Client: I want to understand one phenylalanine. It sits on a strand of a STAS-like domain-containing protein from Paenibacillus, with lysines and arginines on the helices around it. What does that patch ask of a nanobody? Here are the two chains, each numbered straight through from its first residue.
Target: MEIKIQNIVGDNCITREDGQKVYELIFPLLQRKDVVTLDFNNIGVFTSPFLNSAIGPLFKDFSREELREQLLFVNINSVGKSLMKIVIENSSRYYSDEKFRKVHDDILSENEDDGEEN
Starting nanobody: QVQLQESGGGLVQAGGSLRLSCAASGNIDSIIAMGWYRQAPGKERELVASINSGGNTDYADSVKGRFTISRDNAKNTVYLQMNSLKPEDTAVYYCAAWAFGPVPGSPDVWELGKYWGQGTQVTVSS

The two are predicted to dock like this:
Amino acid sequence: MEIKIQNIVGDNCITREDGQKVYELIFPLLQRKDVVTLDFNNIGVFTSPFLNSAIGPLFKDFSREELREQLLFVNINSVGKSLMKIVIENSSRYYSDEKFRKVHDDILSENEDDGEEN
Amino acid sequence: QVQLQESGGGLVQAGGSLRLSCAASGNIDSIIAMGWYRQAPGKERELVASINSGGNTDYADSVKGRFTISRDNAKNTVYLQMNSLKPEDTAVYYCAAWAFGPVPGSPDVWELGKYWGQGTQVTVSS
């Protein structure tokens, strides 16, 4: 499935709120094991707030190869690539595996007790 | 894709030291950061230490001053030196890597990756 980012956020990837829209669109697709290609054609500007909210939380939600073969990036410019690397460095420090455990437990148990970690 | 192999775990008395190693192989040019997590039975997996490609490090408060993460770029290996070990440090220690880079054969297509080793047991007796 190909998603044109311009159709969601316009010409620039700037705000945390727009990043959240992208995250909310792709999360259920990745959870279903769909292959998702994000197309950044016609995107002129990238920011850390956008990428942190769109992509960063996925490292908590998907801890293994699910992202490698399921989430692909095309037409991302050099600034976007560099900012993504910074987001990943932050994810190695900020997004611990606490969310991975919670998501995994929710899939297995379907229980509403969800106040343990965070 | 990246493979991670841990070594160096074992049984040690409180106050002792261990050095864990994690060798990375495969698409190592895509690795942005590596780190160590640990998980005790019945507990959540927690970050212990991380090191990025620029050599910047971060530590959990519970290990700061006792544990040191380092990297040998020539061997593509990350180390965790664990000193002044406590029974509370008893856990399975996992190496992790975060990656972003081109798909082999398709340089215009980029992918994310998060990889884990198999884990190595560290047991600290009182």

Consultant: The phenylalanine is Phe73. Beside it run Leu71, Leu72 and Val74; nearby helices supply Phe59, Leu67 and Ile88, plus the charged Arg64, Arg68, Lys81, Lys85 and Glu89. So the site is greasy in the middle and charged around it. In the starting model, the binder's third loop, CDR3, covers the middle, while CDR1 and CDR2 lean towards Lys85 and Glu89. Every structure and every ranking here is a computed estimate, not a measurement, and whether any of these nanobodies really binds is unknown.

Client: Take E111R first, in CDR3. Glu111 makes only slight contact with the target's Arg68, Leu71 and Leu72.

Consultant: This candidate ranks better and becomes the reference. Arg111 now lies against Arg68 and Leu72. The binder also shifts, and the backbone of its Asp29 gains a hydrogen bond to Lys85. Like charges at Arg68 don't explain a gain, so the longer side chain's reach is the likelier reason.

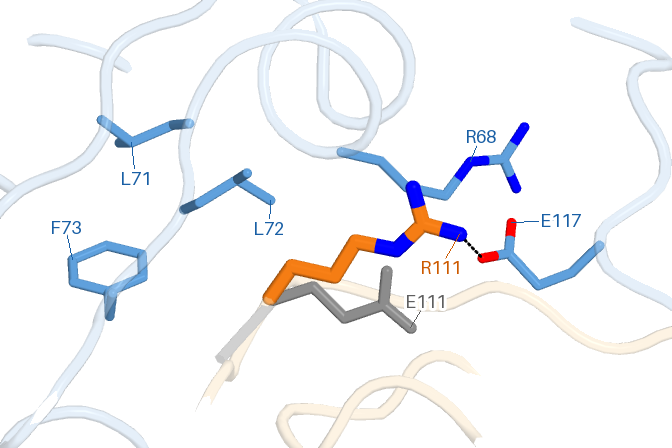
Close-up of E111R, with the old side chain gray, the new one orange and the target's Arg68, Leu71, Leu72, Phe73 and Glu117 blue. Throughout, dashed lines are the polar contacts of just the one model drawn; the description keeps to bonds found in a majority of the models.

Client: Next, D58E in CDR2 with L112F and G113D in CDR3. Asp58 has no steady contact, Leu112 nestles among Phe59, Leu67, Arg68 and Ile88, and Gly113 just grazes Arg68.

Consultant: The candidate ranks level with the reference, which stays. Phe112 keeps most of the greasy contacts and adds Phe73 and Met84, Asp113 forms a salt bridge with Arg68, and Glu58 only brushes Ser96. The contacts don't say why these additions bring no predicted gain.

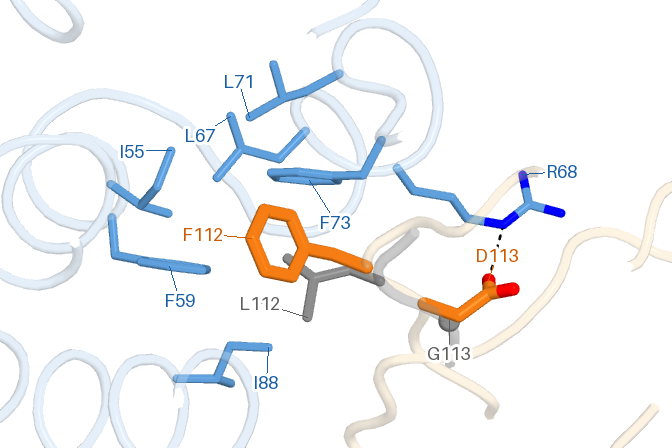
Close-up of L112F and G113D, near the target's Ile55, Phe59, Leu67, Arg68, Leu71, Phe73 and Ile88.

Client: And G54W? Gly54, in CDR2, lightly touches Glu89.

Consultant: No real change, so the reference stands. Trp54 reaches Glu89 and Asn90 only lightly, and the Asp29 backbone bond to Lys85 disappears. The large ring probably finds little surface to cover here.

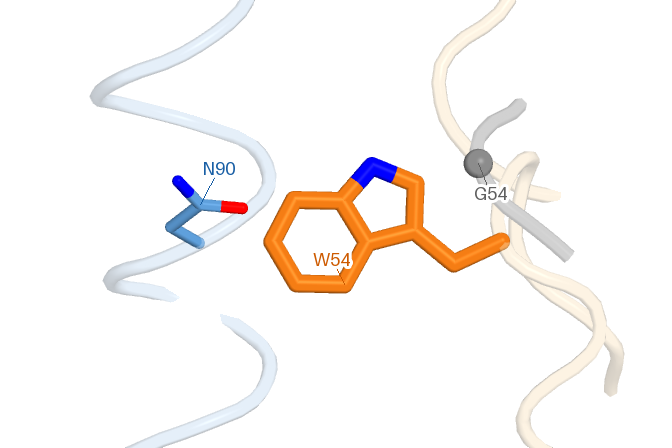
Close-up of G54W, with the target's Asn90.

Client: Now four edits together: G54Y, W98K, D108L and W110Y. Gly54 is as before. In CDR3, Trp98 rests on Arg64 and Glu65, Asp108 skims Phe73, Val74 and Asn75, and Trp110 lies along Lys81 while its backbone pairs with that of Phe73.

Consultant: It ranks far worse, and the reference is kept. The model no longer places the binder with any confidence, so there are no new contacts to read. Lys98 would put a positive charge near Arg64, a possible cost, but the four edits can't be separated.

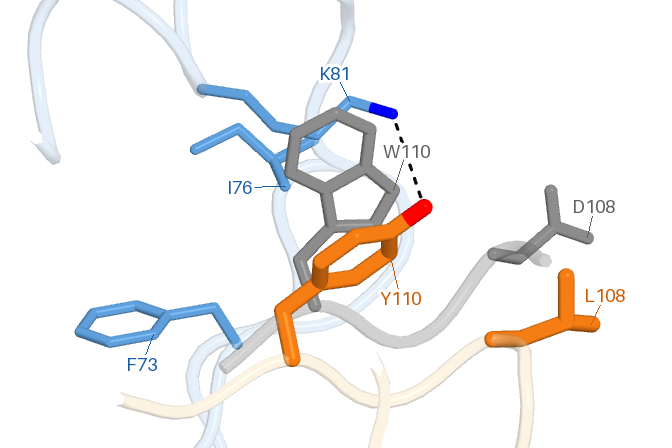
Close-up of W110Y and D108L, with the target's Phe73, Ile76 and Lys81.

Client: K114D alone, then. Lys114, late in CDR3, makes faint contact with Glu65 and Arg68.

Consultant: The modelled interface neither improves nor deteriorates overall, and the reference holds. Asp114 touches Arg64 and Arg68 just as faintly. Its charge suits arginines, but no salt bridge forms in this model, which may be why little changes.

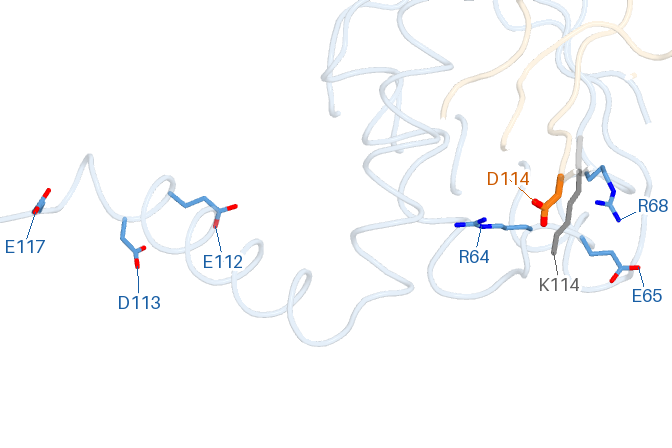
Close-up of K114D, with the target's Arg64, Glu65, Arg68, Glu112, Asp113 and Glu117.

Client: S53M, D58F, Y59I and F100L come as a set. Ser53, in CDR2, hydrogen-bonds to Glu89 through both backbone and side chain. Asp58 and Tyr59 have no steady contact. Phe100, in CDR3, sits against Phe73, Met84, Lys85 and Ile88.

Consultant: This one ranks far worse and is dropped; the predicted placement is lost. Met53 cannot replace the serine side chain's hydrogen bond, and Leu100 gives up an aromatic ring beside Phe73. Either could contribute, but neither is isolated.

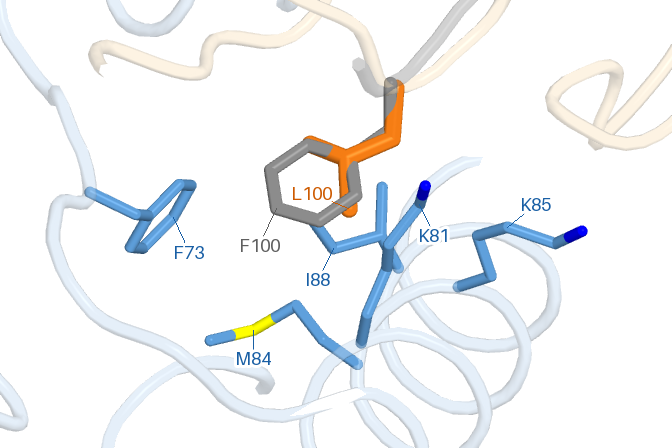
Close-up of F100L, with the target's Phe73, Lys81, Met84, Lys85 and Ile88.

Client: What about V109D? Val109, in CDR3, is tucked against Leu72 and Val74.

Consultant: The modelled interface deteriorates severely, with no reliable placement left, and the reference remains. This is a single edit, so the loss belongs to it. Most likely, a charged aspartate is a poor partner for two greasy side chains.

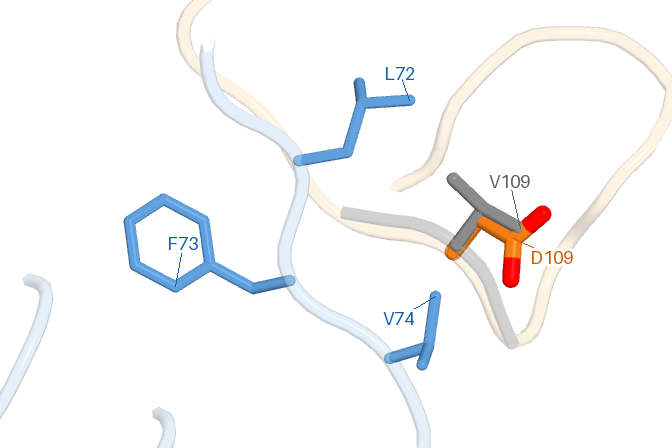
Close-up of V109D, with the target's Leu72, Phe73 and Val74.

Client: Three CDR3 edits next: F100W, W110D and L112E. The old Phe100, Trp110 and Leu112 hold the contacts already described.

Consultant: Far worse again, with the binder's position no longer predicted confidently; the reference is unchanged. A charged Glu112 facing Phe59, Leu67 and Ile88 is a plausible burden, though the set doesn't show which edit matters most.

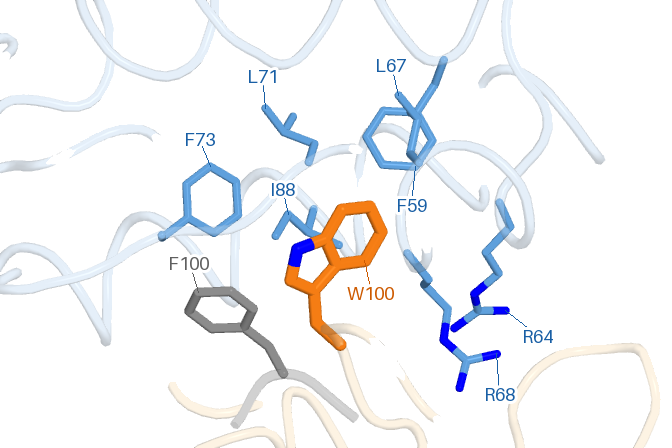
Close-up of F100W, with the target's Phe59, Arg64, Leu67, Arg68, Leu71, Phe73 and Ile88.

Client: S53T, D58I and W110Q: Ser53 bonds to Glu89, Asp58 is free of steady contact, and Trp110 covers Lys81 and pairs with Phe73.

Consultant: It ranks worse, though the binder is still placed, and the reference stays. Gln110 keeps both of the tryptophan's contacts. Thr53 keeps a side-chain hydrogen bond to Glu89 but loses the backbone one, and Ile58 merely grazes Ser96. That lost bond may matter, but the edits came together.

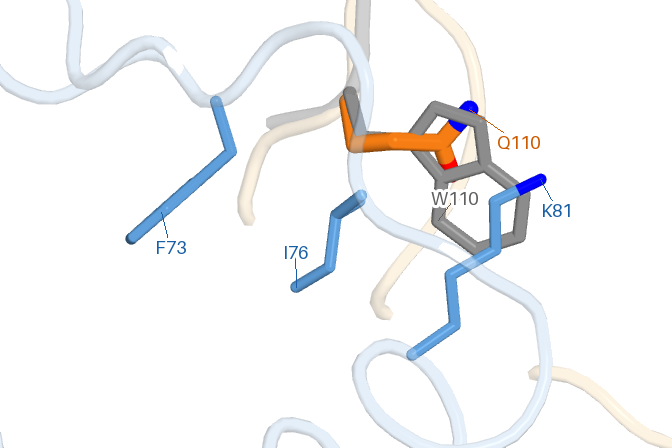
Close-up of W110Q, with the target's Phe73, Ile76 and Lys81.

Client: T57P, also in CDR2? Thr57 has no steady contact with the target.

Consultant: It ranks about the same, so the reference is retained. Pro57 has no steady contact either, which fits the flat result.

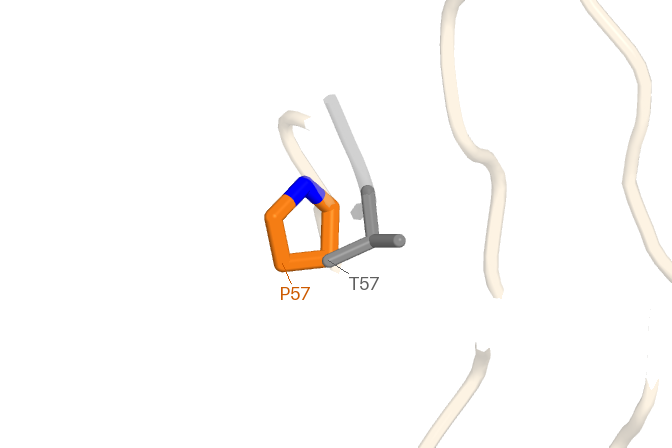
Close-up of T57P, where no target residue is close enough to be drawn.

Client: Another group: S53N, D108E, R111P and Y115R. Ser53 bonds to Glu89, Asp108 skims the strand, Arg111 lies on Arg68 and Leu72, and Tyr115 has no steady contact.

Consultant: This candidate ranks far worse and the reference survives. No dependable placement comes out of the model. Pro111 lacks the arginine's reach, a possible reason, but three other edits changed with it.

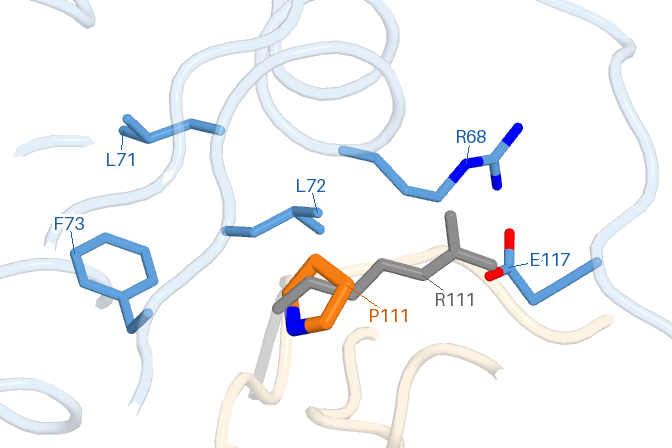
Close-up of R111P, with the variant laid onto the earlier design's pose and the target's Arg68, Leu71, Leu72, Phe73 and Glu117.

Client: D108E, W110Y and K114D, all in CDR3. Asp108 and Lys114 make only light contacts, and Trp110 has its place on Lys81 and Phe73.

Consultant: The modelled interface improves, and this becomes the new reference. Tyr110 keeps the backbone pairing with Phe73 and adds a hydrogen bond to Lys81. Asp114 now forms a salt bridge with Arg64, while Glu108 touches what Asp108 did. The binder shifts, and Ser53 loses its side-chain bond to Glu89. Opposite charges at Arg64 probably help, but the credit is shared.

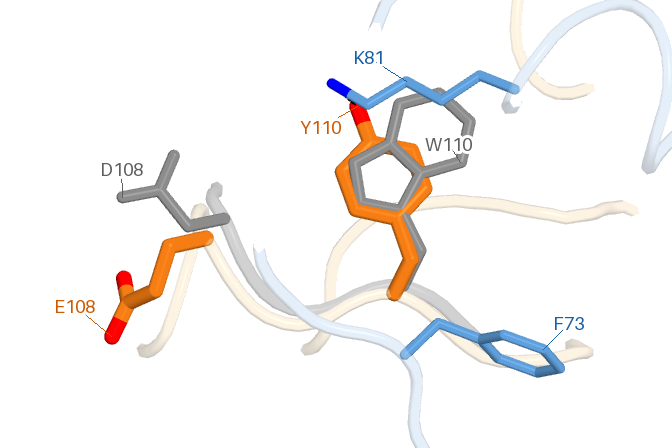
Close-up of W110Y and D108E, with the target's Phe73 and Lys81.

Client: On that reference, N52T, W98N, A99V and L112V. Asn52, in CDR2, hydrogen-bonds to Glu89. Trp98 spreads over Phe59, Arg64, Ile88, Glu89 and Ser92, Ala99 has no steady contact, and Leu112 fills its greasy pocket.

Consultant: It ranks better and takes over as the reference. Thr52 keeps the bond to Glu89, Asn98 retains only Arg64, Val99 brushes Arg64, and Val112 still meets Leu67, Arg68 and Ile88. The backbone of Gly113 gains a hydrogen bond to Arg64, perhaps offsetting the contacts Trp98 gave up. No single edit can claim the gain.

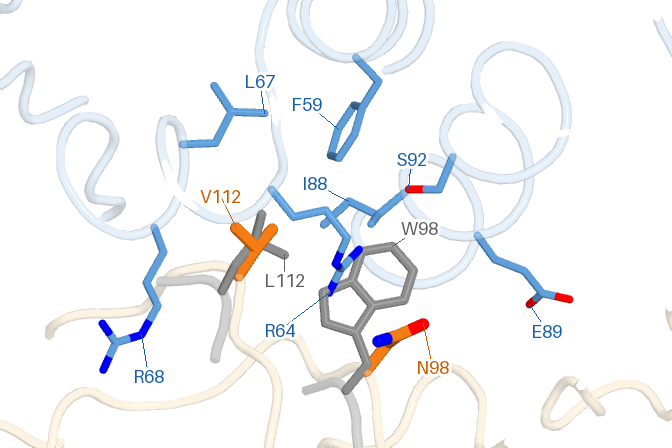
Close-up of L112V and W98N, with the target's Phe59, Arg64, Leu67, Arg68, Ile88, Glu89 and Ser92.

Client: Y110K by itself? Tyr110 lies on Lys81, hydrogen-bonds to it, and pairs with Phe73 through the backbone.

Consultant: Far worse: the confident placement vanishes, and the reference stays put. With only one edit, the cause is local. Lysine brings a positive charge next to Lys81 and removes the ring, a likely double cost.

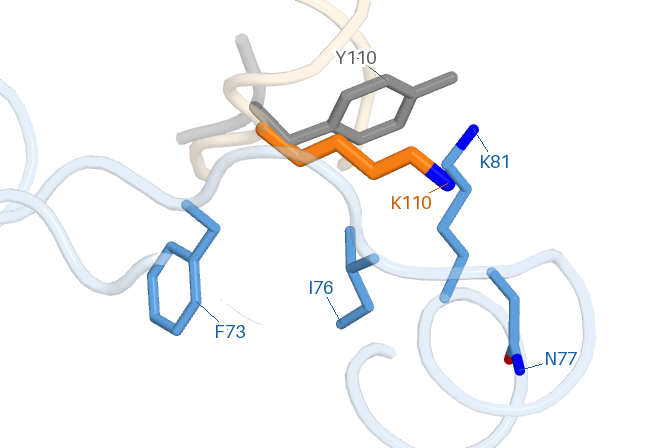
Close-up of Y110K, with the variant laid onto the earlier design's pose and the target's Phe73, Ile76, Asn77 and Lys81.

Client: D58F, alone this time. Asp58 now sits near the target's Asp97, which has the same charge.

Consultant: The ranking hardly moves, and the reference is kept. Phe58 removes the like-charge pair but settles into no steady contact, so there is probably little to gain.

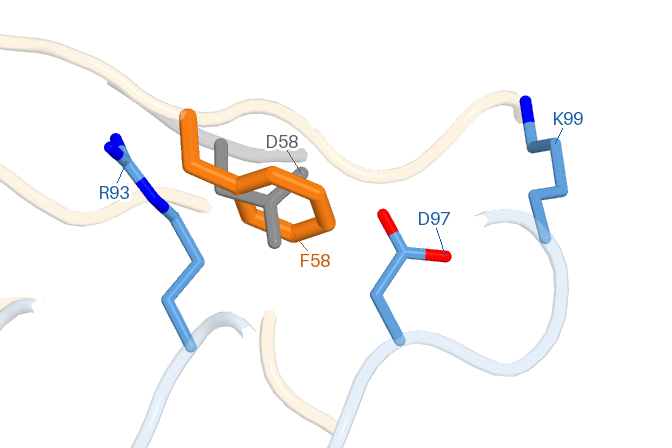
Close-up of D58F, with the target's Arg93, Asp97 and Lys99.

Client: And S30G and I32L in CDR1, with R111G in CDR3? Ser30 touches Lys85 lightly, Ile32 rests on Lys85, Ile88 and Glu89, and Arg111 lies on Arg68 and Leu72.

Consultant: It ranks far worse, so the reference is not replaced. Gly30 and Leu32 keep the old contacts, but Gly111 only grazes Leu71 and Phe73, and the Gly113 backbone bond to Arg64 is lost. Losing the arginine side chain is the likeliest cause, though not an isolated one.

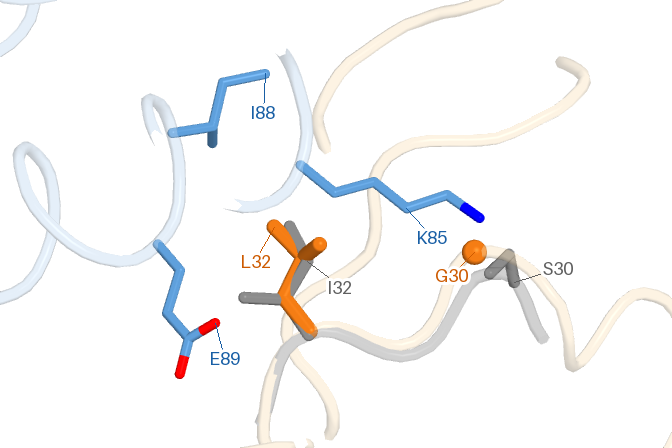
Close-up of I32L and S30G, with the target's Lys85, Ile88 and Glu89.

Client: Which candidate is the overall best?

Consultant: The one that added N52T, W98N, A99V and L112V, on top of E111R, D108E, W110Y and K114D. It ranks far better than the starting design, and its interface is predicted with confidence.
Best design: QVQLQESGGGLVQAGGSLRLSCAASGNIDSIIAMGWYRQAPGKERELVASITSGGNTDYADSVKGRFTISRDNAKNTVYLQMNSLKPEDTAVYYCAANVFGPVPGSPEVYRVGDYWGQGTQVTVSS

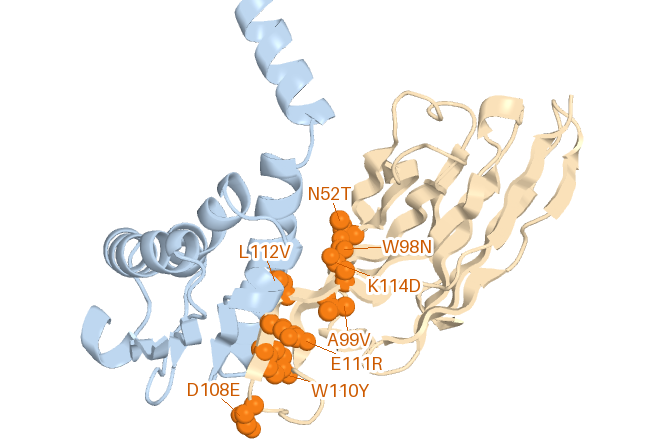
The whole final complex, target pale blue and binder pale orange, with the side chains that differ from the start as orange spheres.

Client: So what does this target want from a binder?

Consultant: The predictions favor a CDR3 that is greasy at its center and polar or charged where it meets charge. Position 109 needs a small greasy side chain against Leu72 and Val74; aspartate there is the clearest thing to avoid. Position 112 also looks greasy: valine, leucine and phenylalanine all appear in well-ranked candidates, while glutamate appears only in a failed set. Phenylalanine at 100 is best left alone, since both sets that changed it fell far, though neither isolates it.

At 110, tyrosine suits Lys81 and Phe73 in the best design, and lysine is clearly disfavored. Tyrosine also appears in a failed set, so it isn't sufficient alone. At 111, arginine is favored over glutamate; proline and glycine appear only in failed sets. Aspartate at 114 can pair with Arg64, but it helps only in company, as alone it changes nothing.

Around the edge, Ile32 on Lys85 and Ile88, and a hydrogen-bonding residue at 52 for Glu89, are worth keeping, though neither is tested alone. Positions 54, 57 and 58 offer little: single edits there leave the ranking flat, even when they add a large ring.